Mutating a minibinder against an OmpR/PhoB-type domain protein

The target is an OmpR/PhoB-type domain-containing protein from Yersiniaceae, or possibly one domain of it. Its sequence is: MDVTSQFKYVAARITKAGESGLLLFGYIINDEYQVDIKSSSVIKLYNTIEYPHQGEERFTNYLRLRETMLRLLTYLLAHASCGYVSNQELLVQVWENHNLSSSTTRLTQVISELKARLSKIGIADDFIKSSRGKGYTLRGASVTPLYIKKI

The site spans the target's N-terminal helix and following loop (Val3 to Ile14), strands and loops bearing Phe25, Asp31, Tyr46 and Tyr62, and the C-terminal stretch around Ile148.

The binder has 94 residues and starts as: GVEVALAEREKDGKLVQKIIKITDKDDKDIASINFNRNLKDGSIDALILDFKKDKPKILNETAKTLKDLKKIVKKANKLLKKLNTGVKLELEEE

All structures and binding changes here are computed by a model, and none is measured. Mutations are always in the binder, and each mutant is compared with the parent sequence, meaning the best design so far.

Which word fits the binding of the G42N/E90Q mutant: stronger or weaker?

Prediction: Neither; about equal. Binder Asn42 rests against target Thr4, where glycine made a backbone hydrogen bond. Binder Gln90 gives up the salt bridge to target Arg13 but keeps its backbone pairing with Ala11, suggesting that the bridge is dispensable. The parent sequence stays.

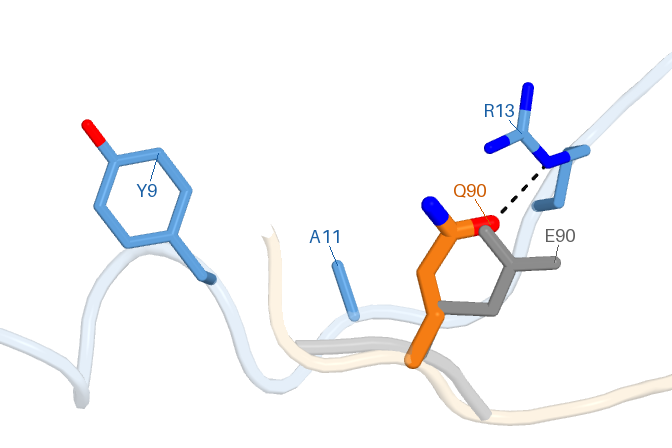
E90Q is shown with the old side chain gray, the new one orange, and target Tyr9, Ala11 and Arg13 blue. In every panel, a dashed line is a polar contact in that particular model; the description keeps to bonds found in a majority of the models.

Does N36E/D54E disrupt the binder's association with the target?

Prediction: Yes, severely, and no reliable complex emerges. In the parent sequence, Asn36 lies against target Leu45 and Tyr46, while Asp54 only grazes target Arg64. A longer, charged side chain may suit the Leu45 patch poorly, though either mutation could be responsible. Neither is kept.

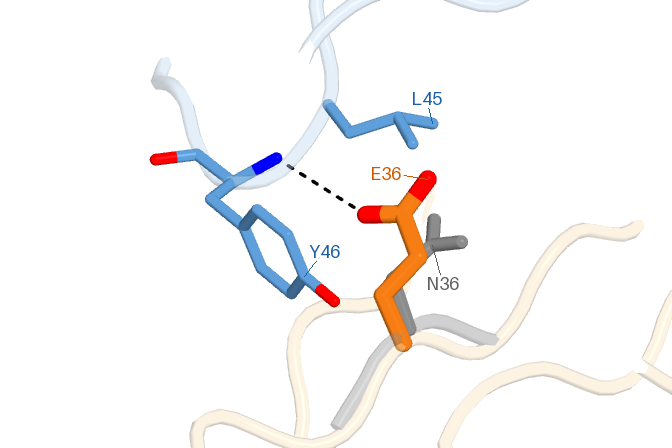
N36E is shown beside target Leu45 and Tyr46.

Is V4M/Q17M likely to strengthen binding?

Prediction: No, it probably weakens it greatly. Binder Val4 normally pairs with and leans on target Ile151, and binder Gln17 hydrogen-bonds to target Gln34. Methionine is a poor substitute for that amide, a possible cause, but the mutant's placement is too uncertain to tell. The pair is dropped.

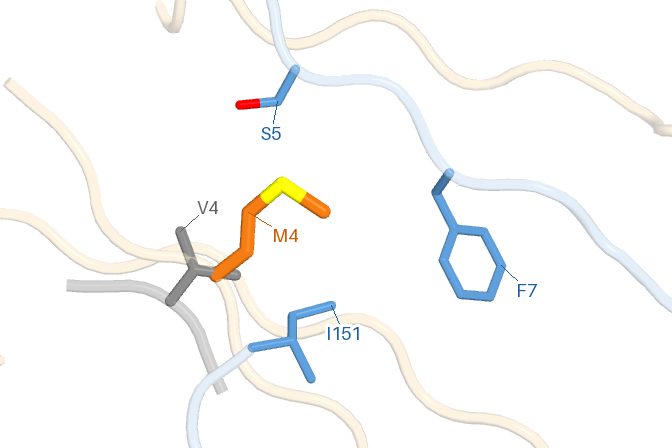
V4M is shown with target Ser5, Phe7 and Ile151.

Would the R9K/E90M mutant bind better or worse than the parent sequence?

Prediction: Far worse, with no dependable binding geometry. Binder Arg9 lies on target Ile28 and forms a salt bridge with Asp31. Lysine retains the charge but may lack the reach. Methionine also removes the charge that binder Glu90 offers target Arg13. The parent sequence stands.

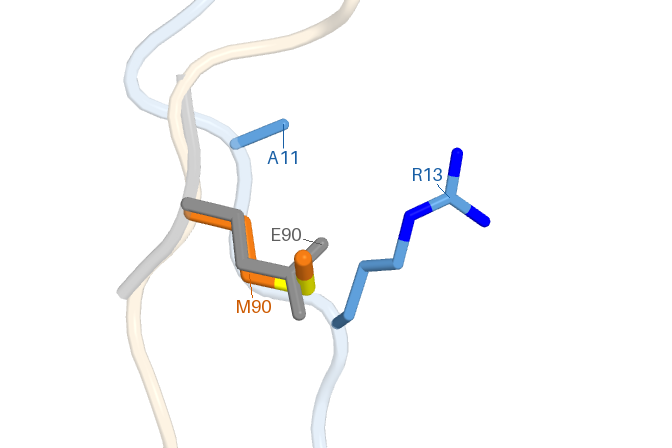
E90M is shown near target Ala11 and Arg13.

Does R9I/I44V leave the binder holding the target better or worse?

Prediction: Much worse, and the binder cannot be placed with confidence. Isoleucine at binder position 9 cannot form a salt bridge with target Asp31, while valine shortens binder Ile44, which covers target Val3 and Phe7. Either loss could matter, and both mutations are discarded.

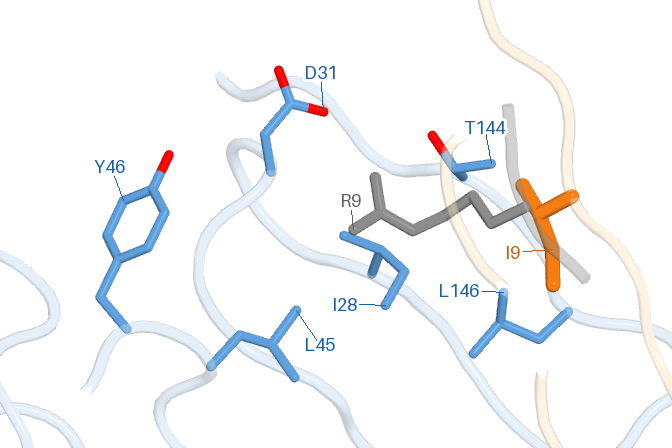
R9I is shown with target residues including Ile28, Asp31 and Leu146.

What consequence does V16Y/L91F have for binding?

Prediction: Binding becomes far weaker. In the parent sequence, Val16 just brushes target Phe7 and Tyr46, and Leu91 sits on target Val10. The larger rings might crowd this region, although there is no trustworthy mutant complex to check. Neither is carried forward.

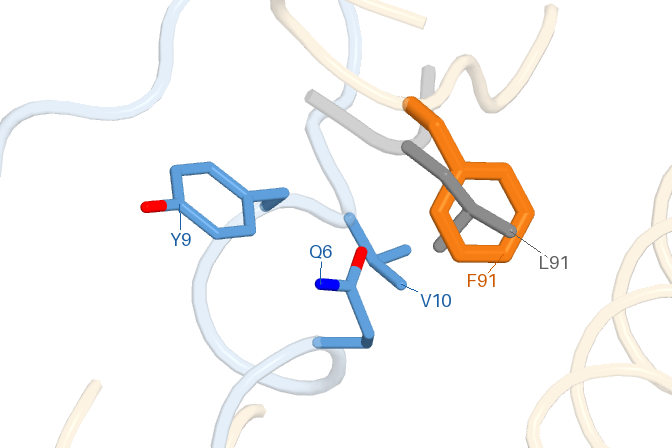
L91F is shown beside target Gln6, Tyr9 and Val10.

Is binding stronger or weaker in the F35D/A63L mutant?

Prediction: Weaker. Binder Phe35 covers target Phe7 and Val10, whereas Asp35 makes no lasting contact, and binder Leu15 also loses Phe7. A carboxylate plausibly fits this greasy patch badly. Binder position 63 loses its faint touch on target Val3 as well. The mutant is set aside.

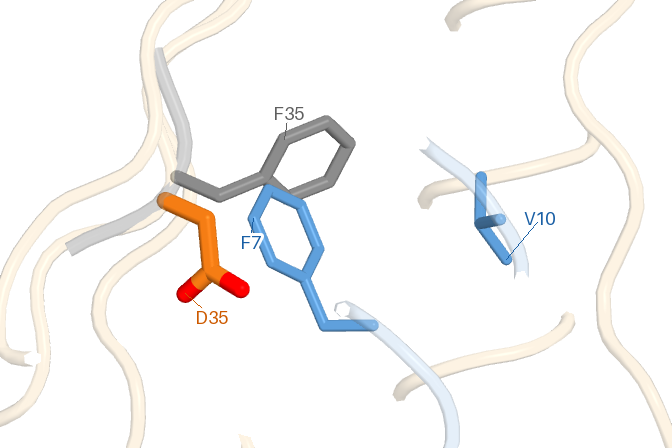
F35D is shown with target Phe7 and Val10.

Does D29E/L89I disrupt association with the target?

Prediction: Yes, association is weakened. Binder Glu29 remains near the like charge of target Asp36 and loses aspartate's hydrogen bond to the Ser39 backbone. Binder position 89 shifts from target Ala12 to Val10. Losing a bond without relieving the repulsion may contribute. The parent sequence remains.

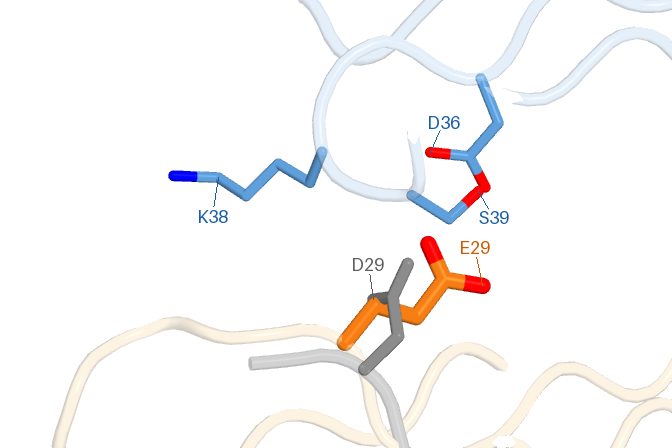
D29E is shown near target Asp36, Lys38 and Ser39.

Is E90R/E92R likely to strengthen binding?

Prediction: No, it is probably neutral. Binder Arg90 puts a positive charge near target Arg13 yet keeps its backbone pairing with Ala11. Binder Arg92 still touches target Tyr9 but loses its backbone bond there. This edge seems tolerant of charge reversal, though the mutant is not adopted.

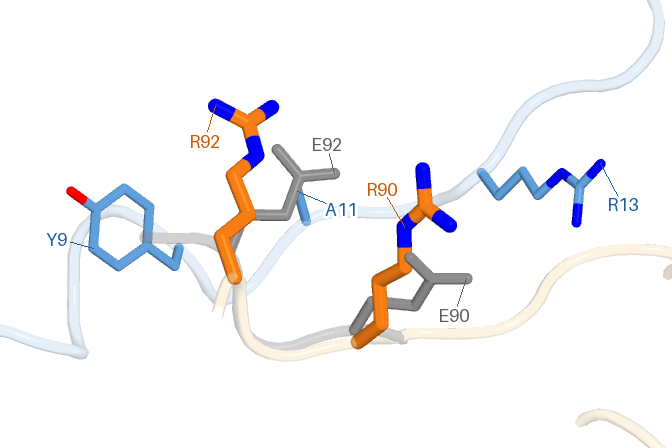
E90R/E92R is shown with target Tyr9, Ala11 and Arg13.

Would A7L/D27S bind better or worse than the parent sequence?

Prediction: Far worse, with no convincing bound arrangement. The binder's small Ala7 fits against target Ile148, and its Asp27 forms salt bridges with target Lys38 and Lys150. Leucine may be too bulky, and serine lacks the charge. The effects cannot be separated, and both mutations are dropped.

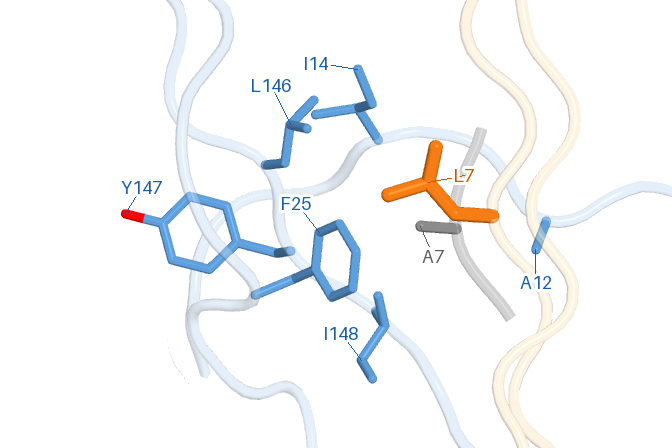
A7L is shown with target residues including Phe25, Leu146 and Ile148.

Does V16L/L89I leave binding better or worse?

Prediction: Worse. Binder Leu16 only skims target Phe7, losing valine's slight contact with Tyr46, and binder Ile89 again meets target Val10 instead of Ala12. These small shifts do not clearly explain the decline. The parent sequence is retained.

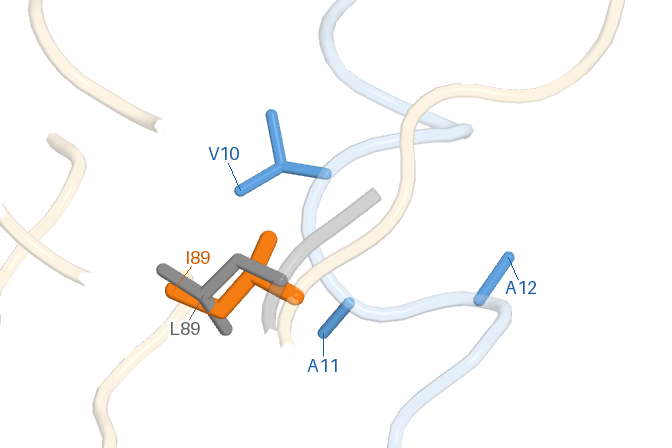
L89I is shown beside target Val10, Ala11 and Ala12.

What does R9Y/D45F do to binding?

Prediction: Binding becomes much weaker, and the complex is poorly defined. Tyrosine cannot replace binder Arg9's salt bridge to target Asp31, and a phenyl ring cannot supply binder Asp45's hydrogen bonds to target Asn47. The mutant is rejected. Lysine, isoleucine and tyrosine at position 9 all accompany large losses, which implicates Arg9, although it is never mutated alone.

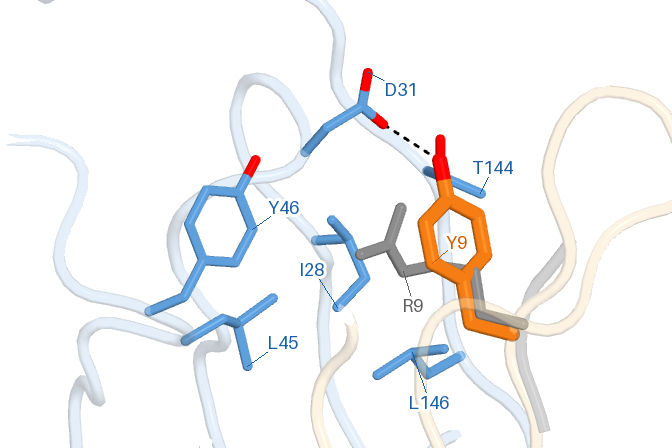
R9Y is shown with target residues including Ile28, Asp31 and Thr144.

Which word fits the binding of F35L/L59D: stronger or weaker?

Prediction: Stronger. Binder Leu35 leaves target Val10 but, unlike aspartate, holds on to Phe7, so a nonpolar side chain may be what matters there. Binder position 59 has no stable target contact before or after. Elsewhere, binder Leu69 gains target Val3, while binder Asp29 loses its hydrogen bond to target Ser39. The contacts do not reveal which mutation helps. This mutant becomes the parent sequence.

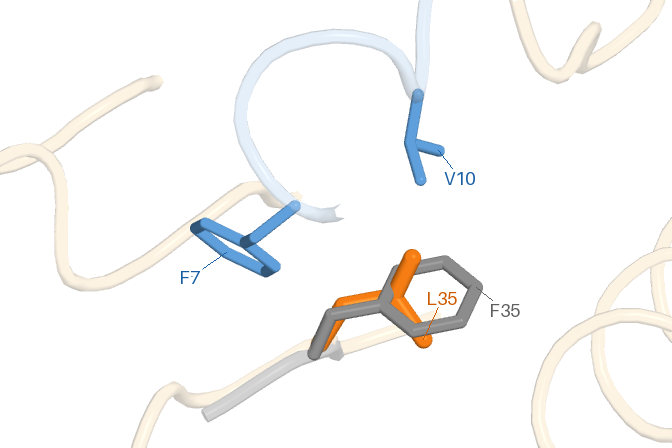
F35L is shown with target Phe7 and Val10.

Does G42L/E90Y disrupt the association?

Prediction: Yes, severely. Binder Gly42 pairs its backbone with target Thr4, whereas Leu42 touches Asp2 instead. Binder Tyr90 stays against target Ala11 and Arg13 without the salt bridge, and contacts from binder Leu66 to target Gln6 and binder Glu92 to target Tyr9 disappear. Since other mutants tolerate losing that bridge, a poorer fit along the target helix seems the likelier cause. Neither mutation is kept.

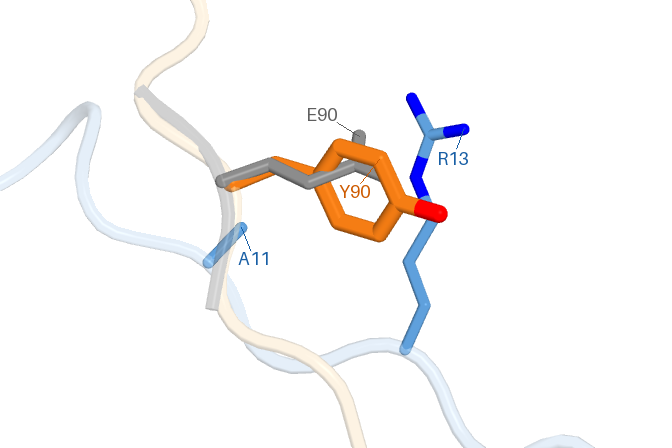
E90Y is shown near target Ala11 and Arg13.

Is N60Y/E90Q likely to strengthen binding?

Prediction: Yes, likely. Binder Asn60 only hydrogen-bonds to target Asn47, while Tyr60 spreads over target Leu45, Tyr46, Asn47 and Asn61 and bonds to the Lys44 backbone. Binder Leu47 and Leu49 gain packing nearby, though Asn36 and Asn38 lose some. Binder Gln90 again releases target Arg13. Because E90Q also appears in a neutral mutant, tyrosine's broad ring and hydroxyl are a plausible but unproven source of the gain. Both mutations join the parent sequence.

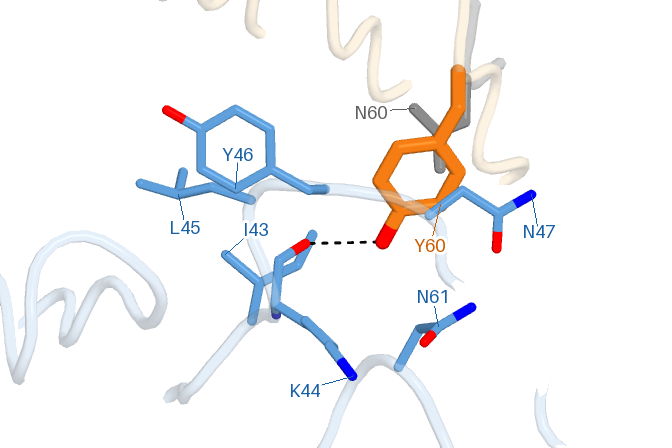
N60Y is shown with target Ile43 through Asn47 and Asn61.

Would L15F/P56L bind better or worse than the parent sequence?

Prediction: Far worse. Binder position 15 moves from target Phe7 to Val10, while Leu56 touches target Tyr62 as proline does. Despite some new packing elsewhere, binder Lys11, Lys18 and Arg37 no longer rest on target Asp31, Phe7 and Thr4, respectively. The larger ring may unsettle the fit, or losing proline may loosen the binder's loop. The mutant is discarded.

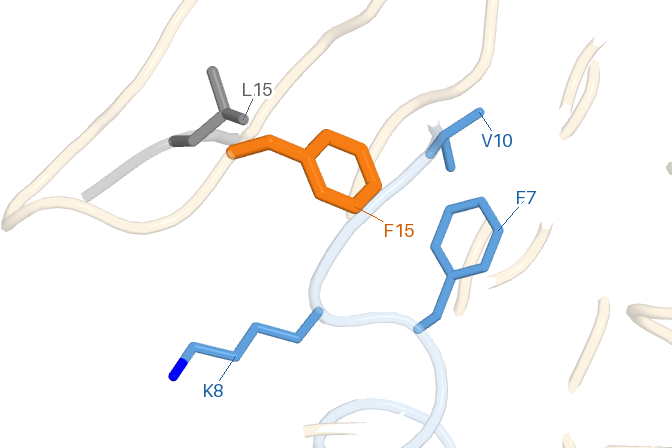
L15F is shown beside target Phe7, Lys8 and Val10.

The best design overall carries F35L/L59D/N60Y/E90Q. It has a confidently modelled interface and is predicted to bind far better than the starting design: GVEVALAEREKDGKLVQKIIKITDKDDKDIASINLNRNLKDGSIDALILDFKKDKPKIDYETAKTLKDLKKIVKKANKLLKKLNTGVKLQLEEE

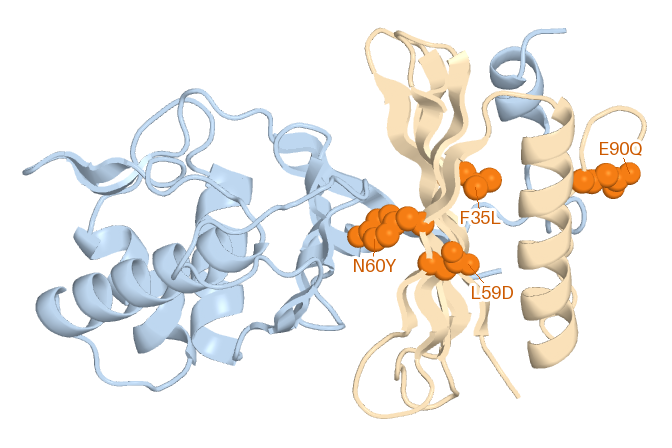
The whole final complex is shown with the target pale blue, the binder pale orange, and the side chains of F35L/L59D/N60Y/E90Q as orange spheres.

What does this target want from a binder? Mutations come in pairs here, so preferences at single positions are inferences. The predictions favor aliphatic side chains at binder positions 15, 35 and 44 around target Phe7, tyrosine at 60 against the target's Lys44 to Asn47 stretch, and arginine at 9 facing target Asp31. They also favor retaining binder Val4 and a small Ala7 along the target's C-terminus, polar Gln17 and Asn36, and acidic Asp27 by the target lysines. At binder position 90, backbone pairing with target Ala11 persists while the charge appears negotiable.

The predictions disfavor replacing binder Arg9, even with lysine, putting acids at binder positions 35 or 36 against nonpolar target surface, and adding hydrophobic bulk at binder positions 7, 15, 16, 42 or 91.